The antibody Fv studied here covers a patch on the ferredoxin subunit of a non-heme iron oxygenase from an unclassified Nitrososphaerota archaeon. Short strands present hydrophobic side chains and an arginine, and loops rich in proline and glycine surround them. Every structure and effect described below is computed, and none comes from measurement.

Target sequence: MRGVAEWTRACGTGEAAEGSPTAVTCAGRRMVILREGDRVYAADAACTHADADLSGGFVAPGAGPGGEPGIRCPLHLSVFELGRGVPLNPPAERPVAVYPAKIDGDSVYVEA

Starting antibody: VH: EVKLLESGGGLVQPGGSQKLSCAASGFTFKYYFMSWVRQAPGKGLEWIGEISPVYGYTNYTPSLKDKFIISRDNAKNTLYLQMSKVRSEDTALYYCARLFDYAETYWGQGTTLTVSS VL: DIVMTQAAFSNPVTLGTSASISCRSSKSSSGKGYYYILYWYLQKPGQSPQLLIYQGNKRASGVPDRFSSSGSGTDFTLRISRVEAEDVGVYYCAQLTQSGITFGGGTKLEIK

Antibody residues are marked HC (heavy chain) or LC (light chain) and are numbered sequentially along each chain, while unmarked residues belong to the target. At the outset, HC Glu50 forms a salt bridge with Arg72, which HC Phe33 and HC Phe100 also touch. HC Tyr55 and HC Tyr57 cover the loop from Pro61 to Pro65, and LC Ile37 and LC Leu96 rest on Phe58. Each new design is built on the best so far, called the working design, and compared with it.

## Design 1

HC F33K + F100Y + Y102N is predicted to be very harmful. No reliable placement emerges for the antibody, so only the old contacts offer clues. HC Phe33 lay against Arg72, Val79 and Asn89, HC Phe100 against Arg72 and Leu77, and HC Tyr102 against His76. Lysine beside Arg72 may bring charge repulsion, though any of the changes could contribute.

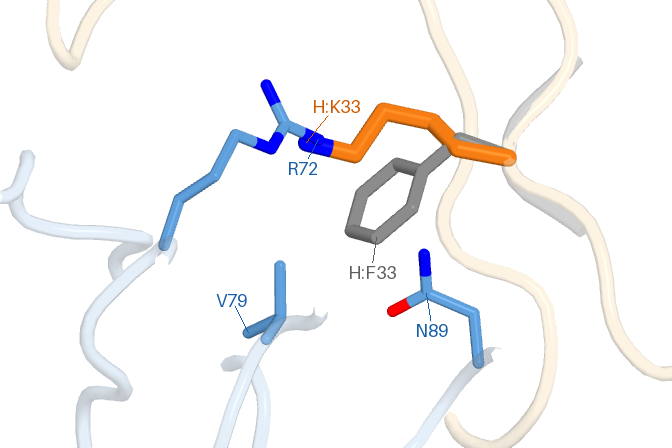
HC F33K overlaid on the earlier pose near Arg72, Val79 and Asn89, with the old side chain gray, the new one orange and target residues blue. In every panel, a dashed line is a polar contact in that particular model; only those that persist from model to model count as bonds in the text.

## Design 2

With HC F100Y + LC Y39G, computed binding hardly moves. HC Tyr100 packs on Arg72 and Leu77 as phenylalanine did, suggesting room for the hydroxyl. LC Gly39 gives up only a faint touch on Leu77, while LC Lys32 gains contact with Ser55 and Gly56, and LC Tyr34 with Pro74. The starting antibody remains the working design.

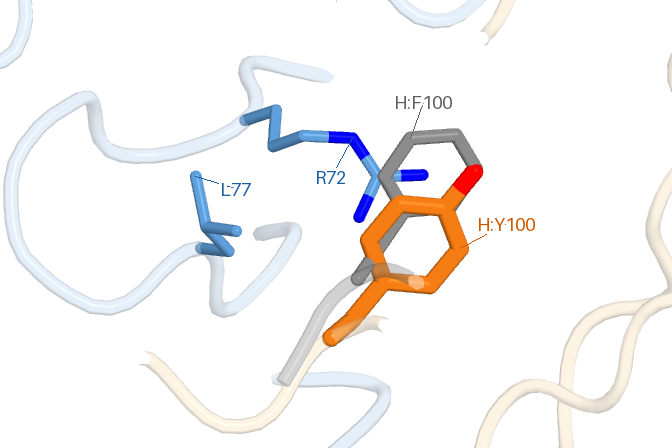
HC F100Y beside Arg72 and Leu77.

## Design 3

HC Y31M + Y55I + LC Q55F is predicted to destabilize the complex severely, and its pose is uncertain. HC Tyr31 only grazed the target, but HC Tyr55 covered Gly64, Pro65 and Leu88, and LC Gln55 hydrogen-bonded to the Leu75 backbone. Isoleucine lacks the broad ring and phenylalanine cannot make that bond, so either loss may matter.

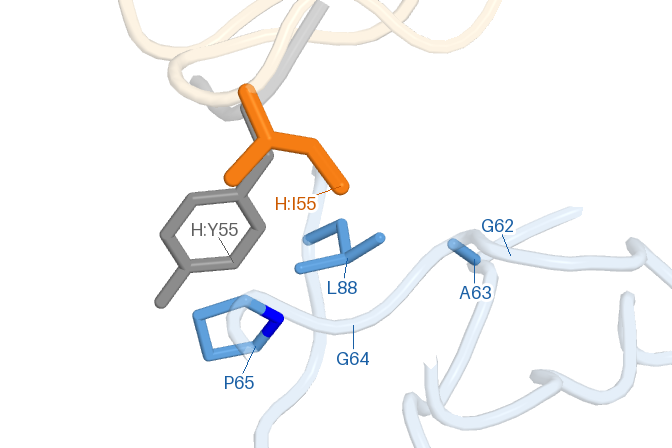
HC Y55I with Gly62, Ala63, Gly64, Pro65 and Leu88.

## Design 4

Computed binding goes up with HC F100M + LC T97N. In CDR-H3, HC Met100 keeps the packing on Arg72, though not on Leu77 in this model. In CDR-L3, LC Asn97 brushes Phe58 as threonine did. Flexible methionine may fit more easily against the arginine, but the contacts show no clear cause. Both changes enter the working design.

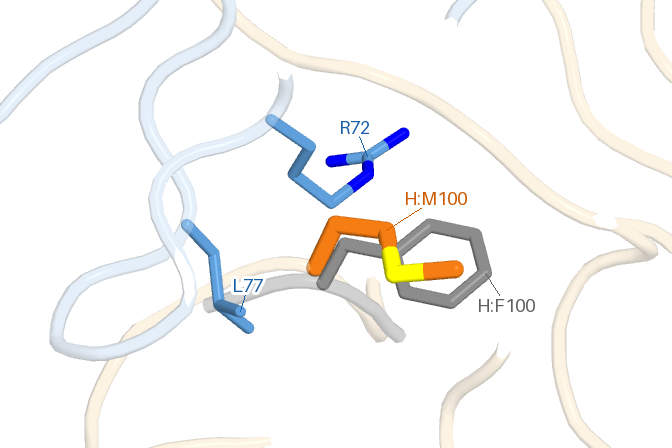
HC F100M next to Arg72 and Leu77.

## Design 5

HC Y55N + LC I37L is predicted to be harmful. HC Asn55 trades the ring's packing on Gly64, Pro65 and Leu88 for hydrogen bonds to the backbone of Pro61 and Gly62. LC Leu37 still meets Phe58, but HC Tyr57 loses Ala63 and HC Met100 loses Arg72. Bonds to an exposed loop compete with water and may not repay the lost packing.

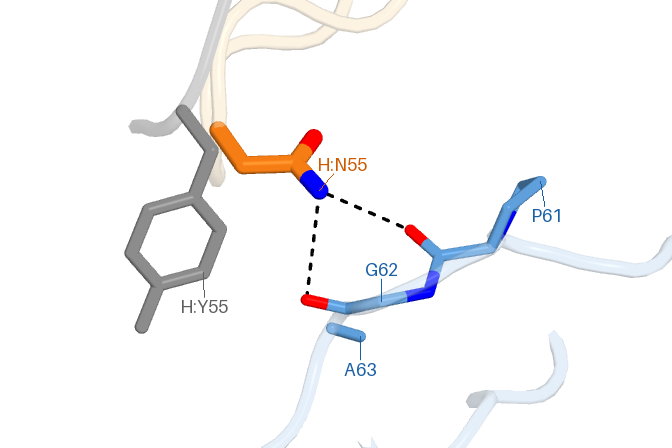
HC Y55N near Pro61, Gly62 and Ala63, with the old binder overlaid on the new pose.

## Design 6

Computed binding goes down sharply with HC Y55N + LC I37L + Q98V. HC Asn55 now bonds to the Ala63 backbone, LC Leu37 reaches Phe58 and Pro74, and HC Tyr31 gains Pro90. LC Val98 touches Phe58 and Val59, where glutamine met only Phe58. Since LC Q98V alone separates this design from the previous one, it appears to deepen the loss, for reasons the contacts do not reveal.

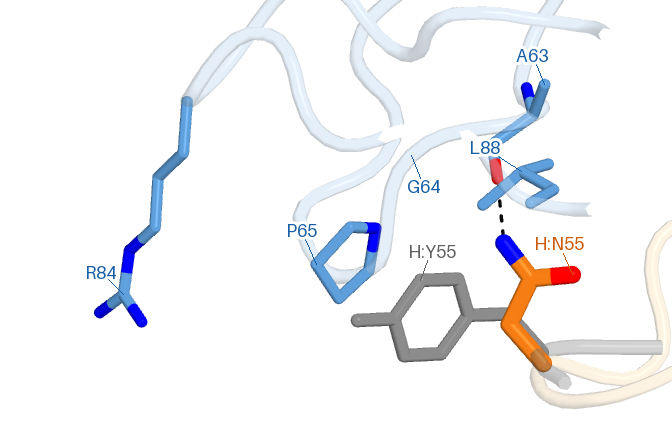
HC Y55N with Ala63, Gly64, Pro65, Arg84 and Leu88.

## Design 7

HC Y57S + Y102M is predicted to be harmless but brings no gain. HC Tyr57 lay along Ala60 through Ala63, whereas serine hydrogen-bonds to the Gly62 backbone. HC Met102 keeps the contact with His76, and LC Leu96 loses Leu77. Neither ring seems essential in this combination, but the working design stays as it is.

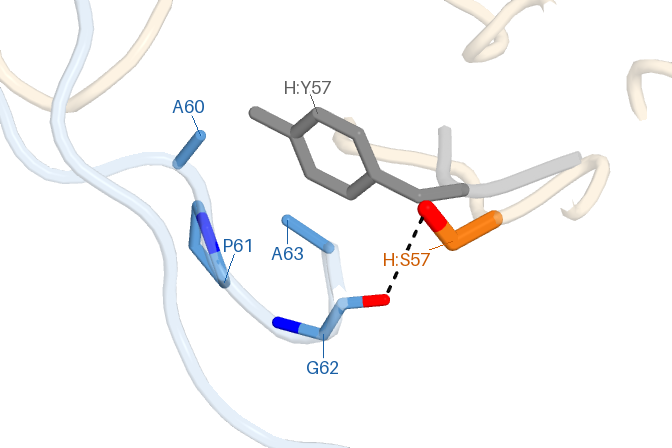
HC Y57S beside Ala60, Pro61, Gly62 and Ala63.

## Design 8

The pair HC Y102P + LC S99N is predicted to stabilize the complex. HC Pro102 retains His76 and adds Pro91, although LC Leu96 lets go of Leu77. LC Asn99, like the serine before it, has no lasting target contact. Proline's compact ring may nestle between the two target loops and stiffen CDR-H3, but its effect is not isolated. Both changes are carried forward.

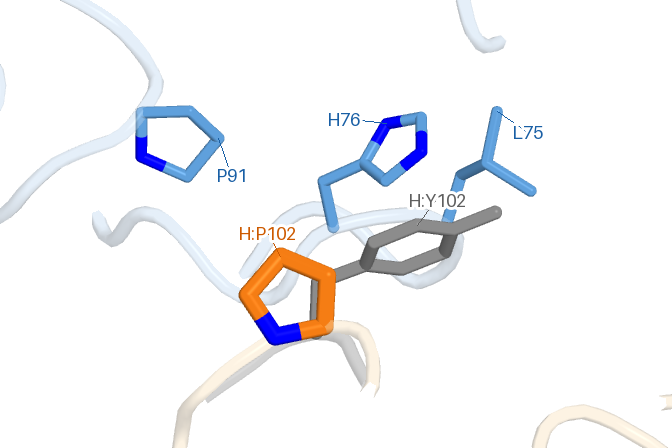
HC Y102P near Leu75, His76 and Pro91.

## Design 9

HC Y55G + M100G sends computed binding far down. HC Gly55 loses the tyrosine's hold on Gly64, Pro65 and Leu88. HC Met100 packs on Arg72 and Leu77 in the working design, but glycine merely grazes His76 and Leu77. HC Pro102 shifts from Pro91 to Leu77, which LC Leu96 also regains, while HC Val54 loses Leu88 and HC Tyr57 loses Gly62. Removing both side chains probably leaves gaps and loosens the loops.

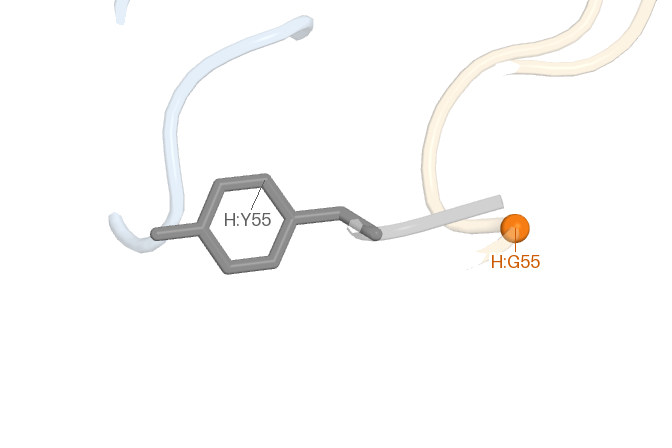
HC Y55G with the old binder overlaid on the new pose and no target residue near enough to draw.

## Design 10

A large drop in computed binding follows HC Y57T + M100I + LC L96K, and no dependable pose is found. HC Tyr57 covered Ala60 through Ala63, HC Met100 met Arg72 and Leu77, and LC Leu96 met Phe58 and Arg72. Serine was tolerated at HC 57, so suspicion falls more on branched isoleucine or on lysine placing its charge near Arg72.

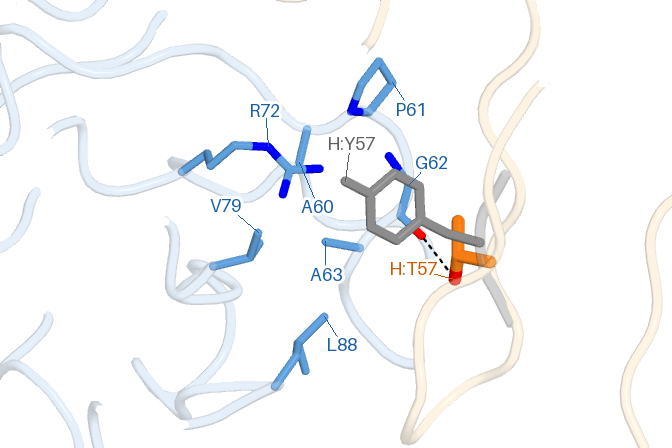
HC Y57T with Ala60 through Ala63, Arg72, Val79 and Leu88.

## Design 11

HC E50N + LC L96V is predicted to be strongly harmful, leaving the antibody's position unresolved. Neutral asparagine cannot reproduce the salt bridge from HC Glu50 to Arg72. Valine is shorter than LC Leu96 and may fall short of Phe58 and Arg72. Both changes affect the arginine's partners, and their costs cannot be separated.

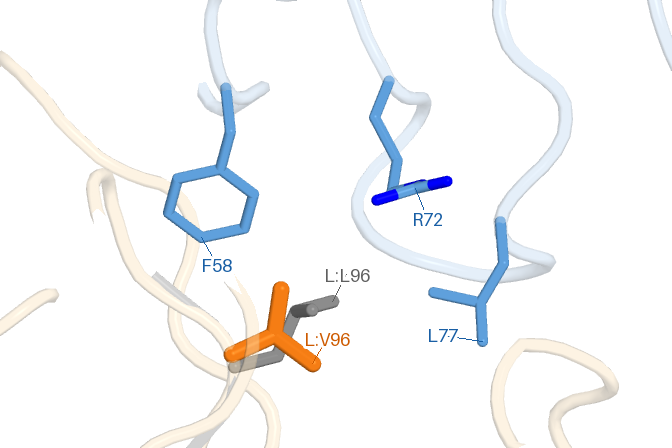
LC L96V overlaid on the earlier pose near Phe58, Arg72 and Leu77.

## Design 12

HC Y31N + F33R is predicted to destabilize the complex greatly. No trustworthy pose results. HC Tyr31 only skimmed Leu88, Asn89 and Pro90, whereas HC Phe33 packed on Val79 and Asn89. As in design 1, a positive side chain replaces this ring close to Arg72, making HC 33 the likelier source of trouble.

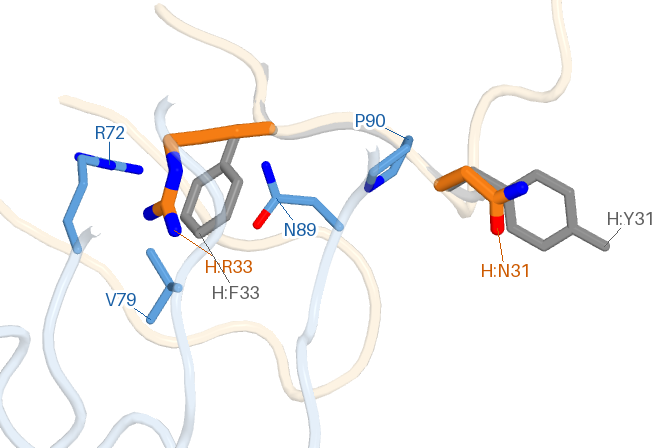
HC F33R and Y31N overlaid on the earlier pose near Arg72, Val79, Asn89 and Pro90.

## Design 13

LC Y39D + N97S + G100L is predicted to be helpful. LC Asp39 gives up a faint touch on Leu77, LC Ser97 still brushes Phe58, and LC Leu100, like glycine, makes no stable contact. The gains lie elsewhere: LC Asn99 now packs on Phe58 and hydrogen-bonds to the Val59 backbone, and HC Pro53 meets Leu88, although LC Leu96 loses Arg72. The changes flanking LC Asn99 may reshape CDR-L3 and bring it into play. All three join the working design.

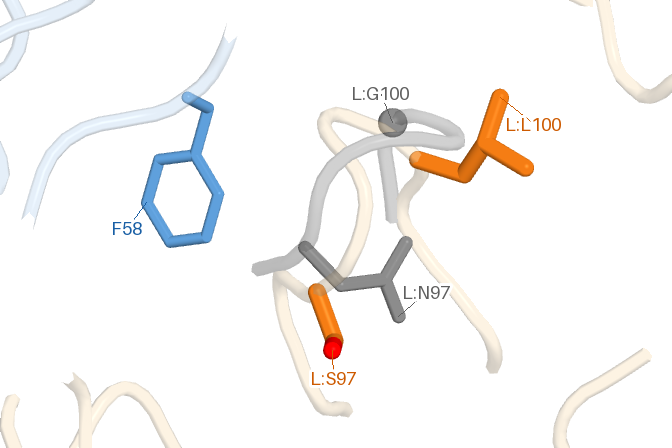
LC N97S and G100L with Phe58.

## Design 14

For HC V54Y + LC I37L, computed binding goes down. HC Tyr54 packs on Leu88, which valine barely reached, and LC Leu37 keeps isoleucine's contacts with Phe58 and Pro74. These contacts do not explain the decline. Every design carrying LC I37L has lost ground, hinting that isoleucine's shape fits better, but that change never appears alone.

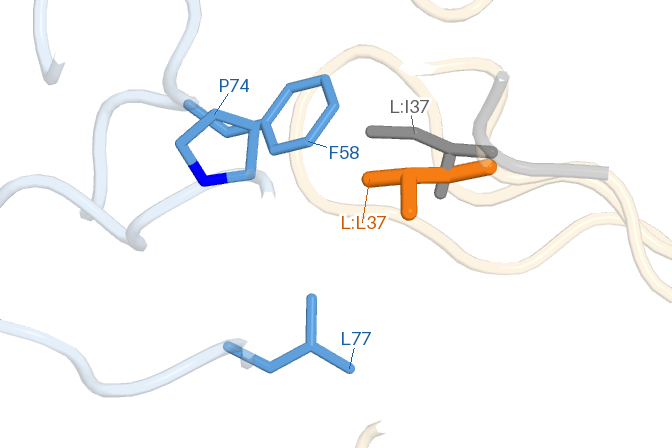
LC I37L among Phe58, Pro74 and Leu77.

## Design 15

HC Y31K + V54Y + D101Q leaves computed binding about level. HC Lys31 skims Leu88 through Pro90 as tyrosine did, and HC Tyr54 again packs on Leu88. HC Gln101 exchanges aspartate's light touch on Leu77 for a hydrogen bond to the Pro90 backbone, while HC Met100 loses Leu77. Gains and losses may cancel, and the changes are not kept.

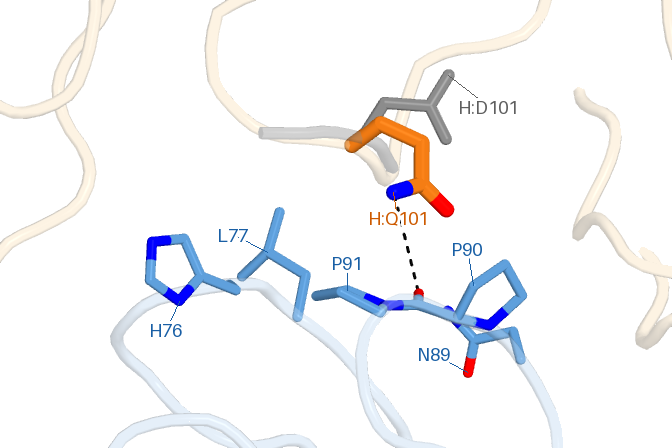
HC D101Q with His76, Leu77, Asn89, Pro90 and Pro91.

## Design 16

The combination HC F33R + LC K32D + N99S is predicted to be highly harmful and yields no convincing pose. HC Phe33 packed on Val79, Leu88 and Asn89, and LC Lys32 hydrogen-bonded to the Pro21 backbone. LC Asn99 touched Phe58 and bonded to both the Val59 backbone and Arg72. Arginine again brings charge to a largely nonpolar spot, and the shorter aspartate and serine may miss their partners.

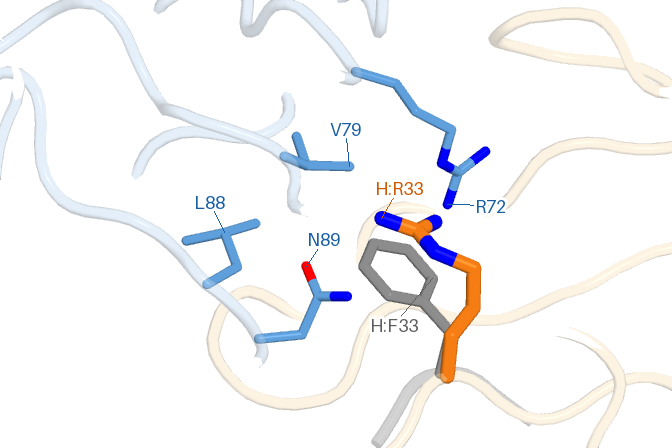
HC F33R overlaid on the earlier pose near Arg72, Val79, Leu88 and Asn89.

## What the predictions favor

Design 13 is the best overall, with computed binding far above the start and a confidently modelled interface. It carries HC F100M + Y102P and LC Y39D + T97S + S99N + G100L.

Its sequence is: VH: EVKLLESGGGLVQPGGSQKLSCAASGFTFKYYFMSWVRQAPGKGLEWIGEISPVYGYTNYTPSLKDKFIISRDNAKNTLYLQMSKVRSEDTALYYCARLMDPAETYWGQGTTLTVSS VL: DIVMTQAAFSNPVTLGTSASISCRSSKSSSGKGYYYILDWYLQKPGQSPQLLIYQGNKRASGVPDRFSSSGSGTDFTLRISRVEAEDVGVYYCAQLSQNLITFGGGTKLEIK

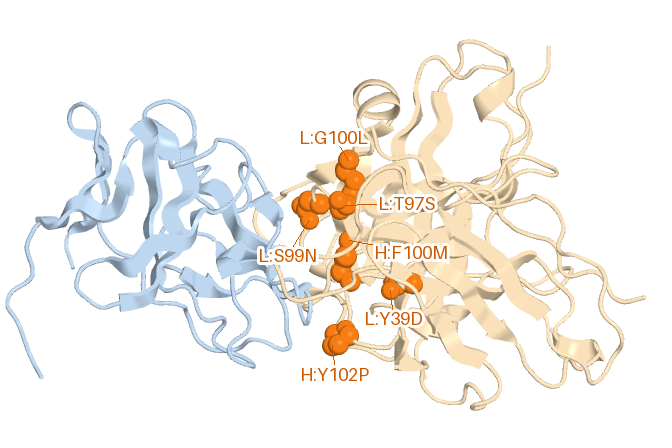
The whole final complex, with the target pale blue, the binder pale orange and side chains that differ from the start as orange spheres.

The predictions favor surrounding Arg72 with an acid at HC 50, a hydrophobic side chain such as methionine at HC 100, and asparagine at LC 99, which also reaches the Val59 backbone. The nonpolar surface suits phenylalanine at HC 33 against Val79 and Leu88, tyrosine at HC 55 over Gly64 and Pro65, and LC Ile37 and LC Leu96 on Phe58. At the edges, proline at HC 102 fits against His76 and Pro91, while LC Gln55 and LC Lys32 supply backbone hydrogen bonds. HC 31, HC 57 and LC 39 appear more forgiving.

Because changes came in groups, these preferences remain inferences. The predictions argue against positive charge at HC 33 or LC 96, giving up the salt bridge, stripping the side chains at HC 55 and HC 100, and placing leucine at LC 37 or valine at LC 98.